# Editing a minibinder against a bacterial four-helix bundle copper-binding protein

The target is a four-helix bundle copper-binding protein from bacteria: MKSGYEECIKACRECLEACNHCFDKCLMEEEAGMMAECIRLDRECAEMCGYAIQAMTRNSPYAEDICQLCAKVCEACGNECSQHKHDHCQFCAESCFACAEACRKMAS

The starting minibinder is: SSEEAEKMVKVHERHYEELLEMLKKAGLSEEDAKEMLEKLKKIIEEMEGVREFFRKVIELGREFADKYGEAAIKLPMRIPFFIMEEAKNQ

Here is the predicted structure of the unmutated complex.
Amino acid sequence: MKSGYEECIKACRECLEACNHCFDKCLMEEEAGMMAECIRLDRECAEMCGYAIQAMTRNSPYAEDICQLCAKVCEACGNECSQHKHDHCQFCAESCFACAEACRKMAS
Amino acid sequence: SSEEAEKMVKVHERHYEELLEMLKKAGLSEEDAKEMLEKLKKIIEEMEGVREFFRKVIELGREFADKYGEAAIKLPMRIPFFIMEEAKNQ
């Protein structure tokens, strides 16, 4: 496994977990319809982070390209989740932004 | 890290006018834009980790969201990414 992948994999794992947790909590909210975009992006982000982890752990020749896309998805999810005051949305947002930064380091 | 934070502070200082104009174009008054940049500098100086940094930056953006709405949250997040990227090139 290449140097630097370990930190990015850790960030992606934490972001995946935060996004899945946020997804679950948003569906439990009394006004889940108001959380629709957050729910959608949580799913996109968690799936993208999982794909990025798999690419990095097997040294895919496309790991850098996949991380570049992952950074975009994470930034979009972070921007949406940061707009909601729920604790799970705020934690998800900070996790997504940290992951986007880690992924950009890998893609540059 | 203390070294990374120092590089980020230098980028903030070097690009101050550019960052100020970005915030003013987003709709912030000059006074509020200067206040936001000063608070951002303090967050950078006190930086202990990337997750904590983004938590504080999100909080900073929300502080101005009451007055300026959604734009105050999204545009300021581009500034920290810019500063981090430029700091790597020093």

Every structure and binding outcome here is a computational prediction, not a measurement.

## Round 1: E18K, R51P and F54L

What do the binder edits E18K, R51P and F54L do to binding? They are predicted to impair it, so the starting design remains the baseline.

On the binder's third helix, R51 forms salt bridges with target E14 and E94 and a hydrogen bond with S95, while F54 rests against target F97, A98 and E101. Binder E18, on the first helix, has no lasting contact. The variant cannot be placed reliably on the target. Proline removes a charge and may distort the helix, but the edits cannot be judged separately.

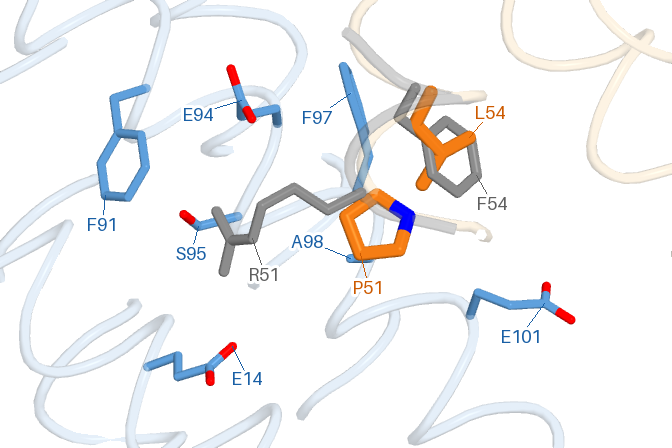
R51P and F54L laid onto the baseline pose, with old side chains gray, new ones orange, and target residues, including E14, E94 and F97, blue. Here and below, any dashes link polar atoms that lie close in one sampled model; the text goes by what most predictions agree on, which may be fewer bonds.

## Round 2: F54M

After F54M, does the binder hold the target more or less tightly? Less tightly, the prediction says, and F54 stays.

Methionine is hydrophobic too, but it is flexible and has no ring, and no dependable bound arrangement emerges. Target F97, A98 and E101 probably suit the broad, rigid face of phenylalanine better.

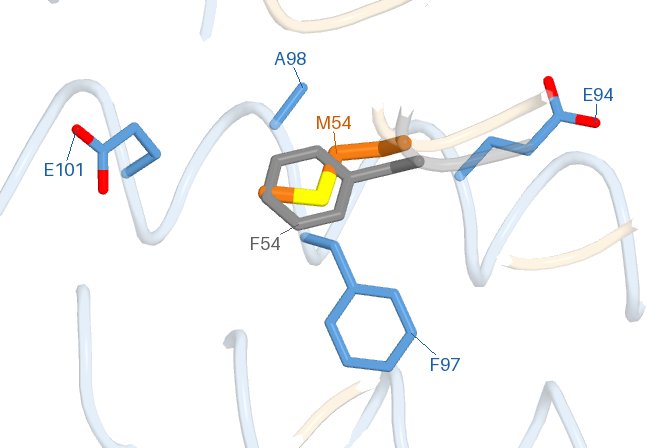
F54M beside target E94, F97, A98 and E101.

## Round 3: R62W, E70P and K88W

Would ordering R62W, E70P and K88W give us a better binder? Yes, as modelled, and all three enter the baseline.

On the third helix, R62 sits close to target K85, positive beside positive. W62 removes that pairing, keeps the hydrogen bond to the backbone of target S82, and lies against Q83, H84 and K85. On the fourth helix, P70 gives up a glancing contact with target Q83, while W88 settles against target K105, which K88 only brushes. Binder I58 also reaches target S82. Less repulsion and fuller packing could explain the gain, though no single edit can claim it.

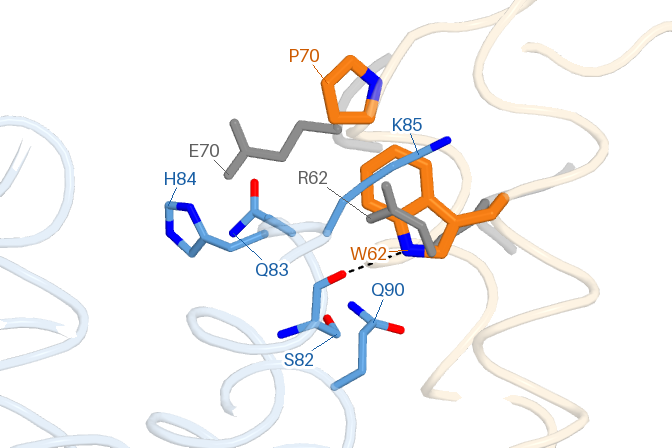
R62W and E70P with target S82, Q83, H84, K85 and Q90.

## Round 4: A71E

How does binding respond to A71E? It is predicted to suffer greatly, and the baseline keeps A71.

This fourth-helix alanine has no persistent contact with the target, and the variant has no trustworthy placement, so contacts do not explain the loss. A larger, charged side chain might disturb the binder's own fold.

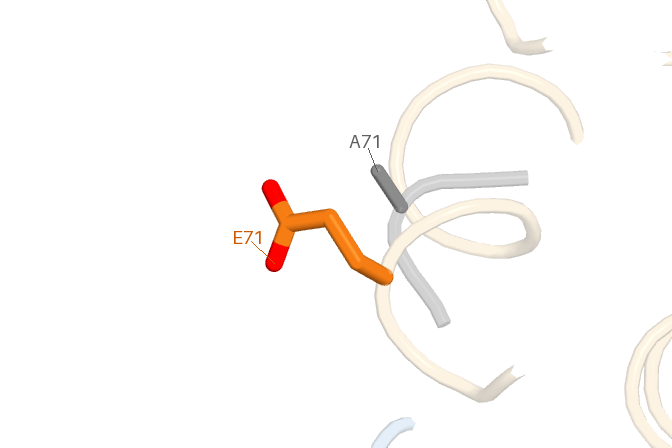
A71E, with no target residue near enough to draw.

## Round 5: W88E

Does W88E tighten or loosen the binder's grip? It loosens it sharply in the prediction, so this variant is set aside.

The edit removes the ring that leans on target K105, and the binder's position becomes uncertain. We might expect glutamate to welcome a neighbouring lysine, but in this baseline the opposite charge is apparently not enough.

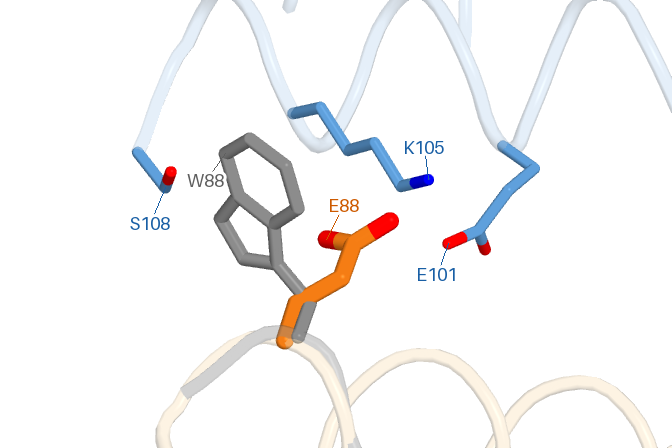
W88E laid onto the baseline pose, near target E101, K105 and S108.

## Round 6: R51K, K74L and F81V

Would R51K, K74L and F81V make a better binder than we have? No, a far worse one is predicted, and none is kept.

In the baseline, R51 pairs with target E14, K74 touches target N79 and Q83, and F81, on the fourth helix, spans target E75, F97, A100, E101 and R104. The variant finds no convincing fit. Lysine keeps arginine's charge without its flat hydrogen-bonding group, leucine drops a charge beside polar residues, and valine is much smaller than phenylalanine. Any of these could contribute.

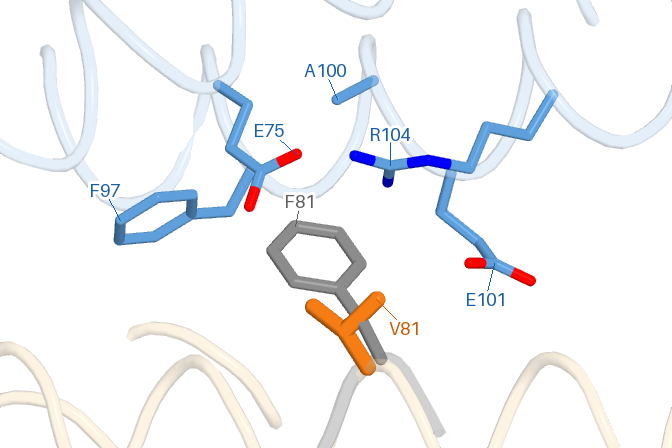
F81V laid onto the baseline pose, among target E75, F97, A100, E101 and R104.

## Round 7: R51Y and R55K

What is the effect of R51Y with R55K? Computed binding is severely impaired, and both arginines stay.

Binder R51 bridges to target E14 and lies along F91, E94 and S95, while R55, a helical turn away, also rests on target E94. The variant's own contacts are uncertain. Tyrosine cannot supply the salt bridge, a plausible cost, though R55K may share the blame.

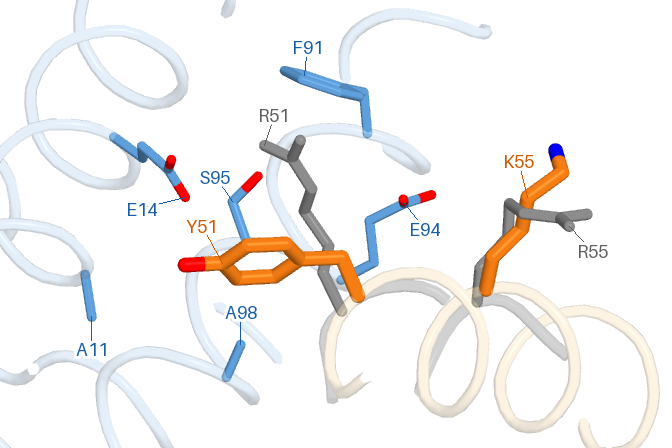
R51Y and R55K laid onto the baseline pose, near target E14, F91, E94 and S95.

## Round 8: R51P and I58S

With R51P and I58S, is binding stronger or weaker? Much weaker, by prediction, so the baseline stands.

Binder I58, on the third helix, nestles among target S82, A93, E94 and F97. Small, polar serine would probably leave that space underfilled, while proline gives up the pairing with target E14 and tends to break helices. With no credible complex to inspect, both explanations remain inferences.

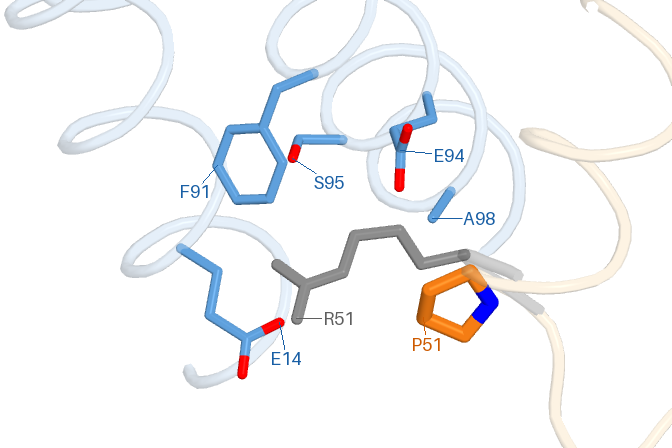
R51P laid onto the baseline pose, facing target E14, F91, E94 and S95.

## Round 9: P76L and W88E

Would we get a better binder by ordering P76L with W88E? Yes, the prediction favors it, and both edits join the baseline.

Binder E88 keeps the packing against target K105 and adds a salt bridge to R104. Elsewhere, binder P70 meets target Q83, and R51 loses its packing on target E94. Position 76, on the fourth helix, has no steady contact before or after.

Since W88E alone does badly on the same baseline, P76L makes the difference when E88 is present. Replacing proline may steady the helix that presents the glutamate, although P76L is not tested alone.

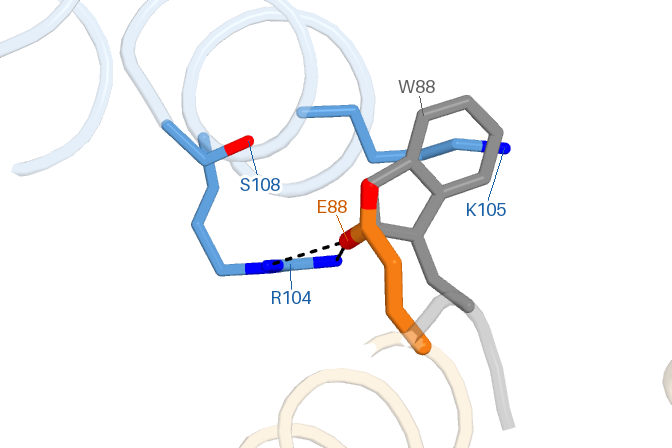
W88E with target R104, K105 and S108.

## Round 10: F54L

How should we describe binding after F54L alone? It is greatly impaired in the model, and F54 is retained.

L54 still touches target F97 and A98 but no longer reaches E101. Binder V50, I58 and F81 lose contact with target A98, S82 and E75, respectively. New packing of R51 on target E94 and W62 on target Q90 does not compensate. The aromatic ring seems to help seat the surrounding interface.

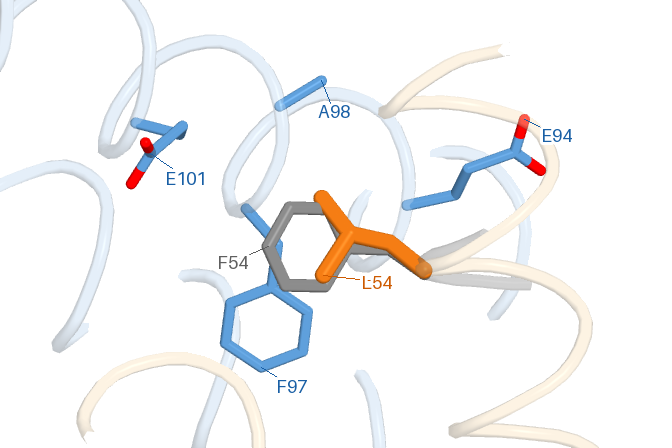
F54L against target E94, F97, A98 and E101.

## Round 11: F81M

After F81M, does the binder bind more or less avidly? Less avidly, according to the calculation, so F81 stays.

The ring covers target E75, F97, A100 and E101, whereas methionine keeps only E75. Binder R51 regains its packing on target E94, but losing the hydrophobic contact with F97 and A100 probably matters more.

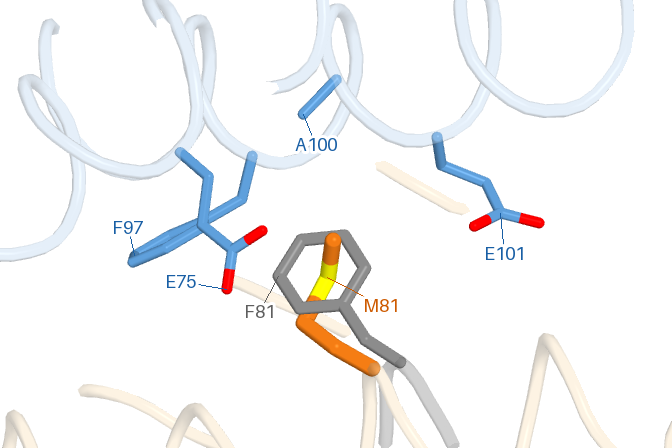
F81M beside target E75, F97, A100 and E101.

## Round 12: R51L

Is R51L worth ordering over the baseline? No, it is expected to bind far worse, and it is dropped.

Baseline R51 has a salt bridge to target E14, a hydrogen bond to S95 and packing against F91 and S95. Leucine's side chain can make neither polar interaction, and the variant has no well-defined binding position. This single edit isolates R51 and suggests that its charge, reach and hydrogen bonding matter.

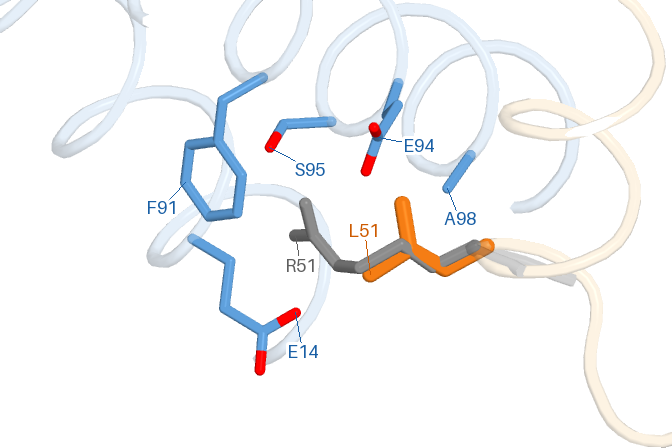
R51L laid onto the baseline pose, near target E14, F91, E94 and S95.

## Round 13: F54E and M84V

What happens to binding with F54E and M84V? It falls steeply in the prediction, and neither edit carries forward.

Glutamate would replace the ring against target F97 and A98 with a negative charge near target E94 and E101. On the fourth helix, valine shortens the side chain that touches target E101. Lost packing and repulsion are both plausible, but the edits come together and yield no reliable complex.

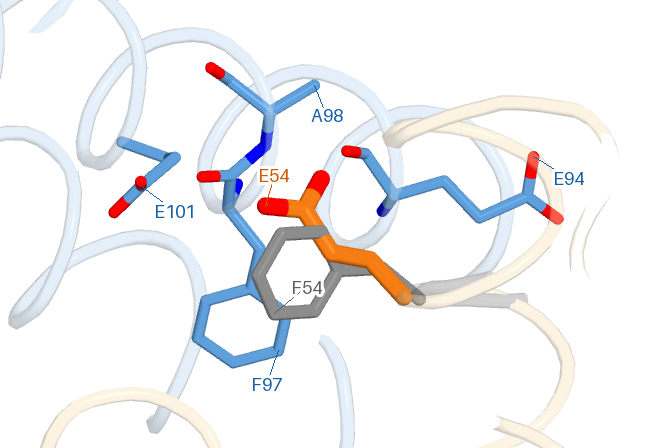
F54E laid onto the baseline pose, among target E94, F97, A98 and E101.

## Round 14: R55N and W62Q

Do R55N and W62Q strengthen or weaken the hold on the target? They weaken the modelled hold greatly, leaving the baseline as it is.

Binder R55 lies against target E94. W62 hydrogen-bonds to target Q90 and the S82 backbone while covering Q83 and K85. The amides can form hydrogen bonds too, but lack arginine's reach and tryptophan's broad surface. Either loss might explain why the variant cannot be positioned with confidence.

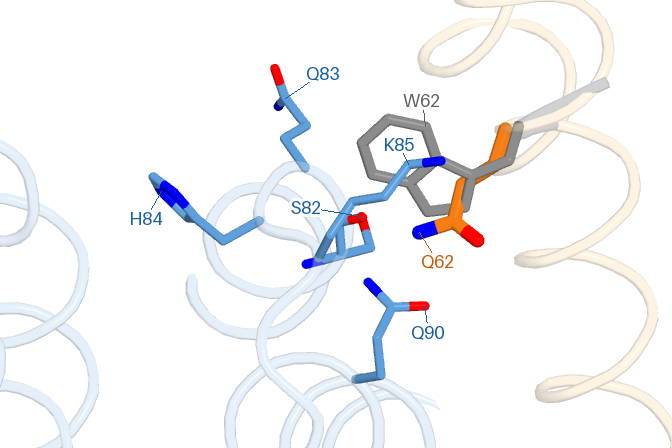
W62Q laid onto the baseline pose, beside target S82, Q83, H84, K85 and Q90.

## Round 15: I58Y

Would I58Y give us a better binder? No, the computed binding is far poorer, so I58 remains.

Isoleucine fits between target S82, A93, E94 and F97, and with tyrosine no clear binding arrangement appears. The long ring and its hydroxyl probably ask too much of a space suited to a compact, nonpolar side chain.

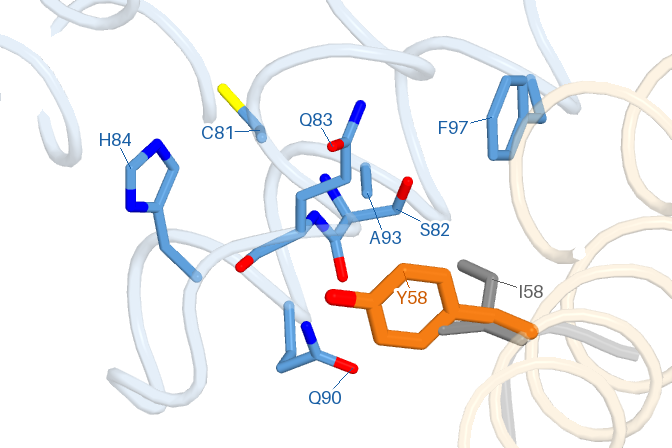
I58Y laid onto the baseline pose, near target S82, Q90, A93 and F97.

## Round 16: A72V

How does A72V affect binding? It is predicted to improve it, and V72 enters the baseline.

Neither alanine nor valine at this fourth-helix position keeps contact with the target. The gains lie elsewhere: binder V50, R51 and W62 add packing against target E101, E94 and Q90, respectively. Valine may adjust how the binder's helices sit together, an indirect effect that the contacts cannot establish.

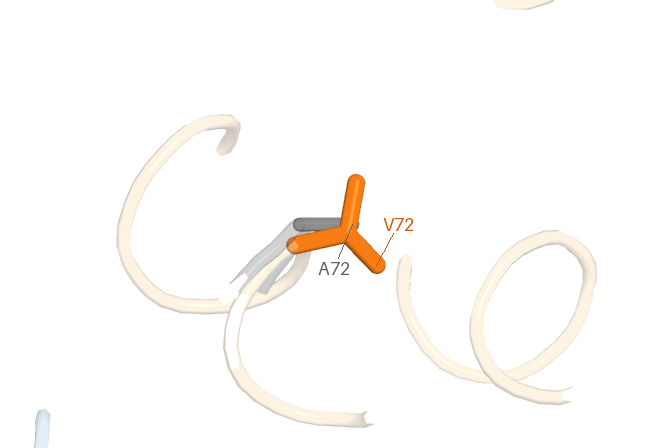
A72V, with no target residue close enough to show.

## Round 17: I58Q and E85R

After I58Q and E85R, is the target held more or less firmly? Far less firmly, the model suggests, and both edits are left out.

Q58 hydrogen-bonds to target Q90 and the backbones of Q90 and E94. It still touches E94 and F97 but loses S82 and A93. On the fourth helix, R85 gives up E85's contact with target R104, perhaps through repulsion. Binder W62 also loses its hydrogen bond to target S82, and F81 its contact with target E101. The new hydrogen bonds apparently cannot repay these combined losses.

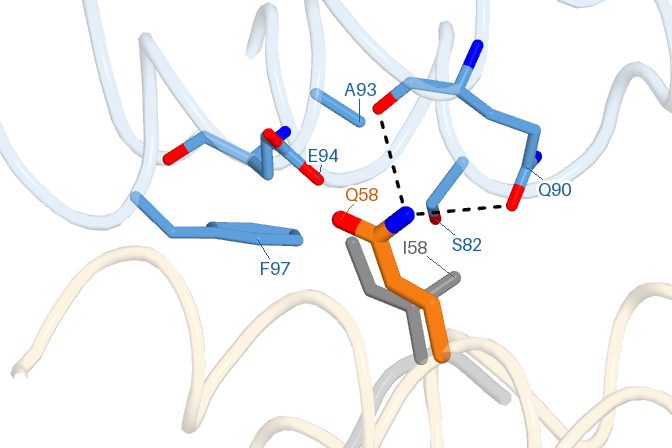
I58Q among target S82, Q90, A93, E94 and F97.

## What does this target want from a binder?

The best design overall carries R62W, E70P, A72V, P76L and K88E relative to the start. It is predicted to bind far better, with a confidently modelled interface.

Its sequence is: SSEEAEKMVKVHERHYEELLEMLKKAGLSEEDAKEMLEKLKKIIEEMEGVREFFRKVIELGWEFADKYGPAVIKLLMRIPFFIMEEAENQ

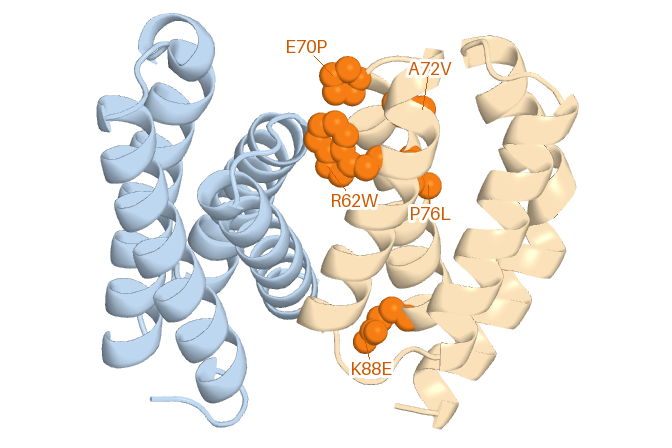
The final complex, with the target pale blue, the binder pale orange and side chains that differ from the start as orange spheres.

The predictions favor an interface built on the binder's third and fourth helices, with F54, I58, M77 and F81 gathered around target F97. They prefer phenylalanine at 54 and 81, and compact, nonpolar isoleucine at 58. Beside that hydrophobic centre, they favor arginine at 51, reaching target E14, E94 and S95. Tryptophan at 62, against target S82 to K85 and Q90, also appears suitable, though it is only tested alongside other edits.

Away from the interface, the favored binder has V72 and L76. E88 is favored only together with L76, and its salt bridge does not persist in the final model.

The predictions argue against replacing binder R51, trading either phenylalanine for a nonaromatic side chain, putting a bulky or polar residue at 58, or introducing glutamate at 71.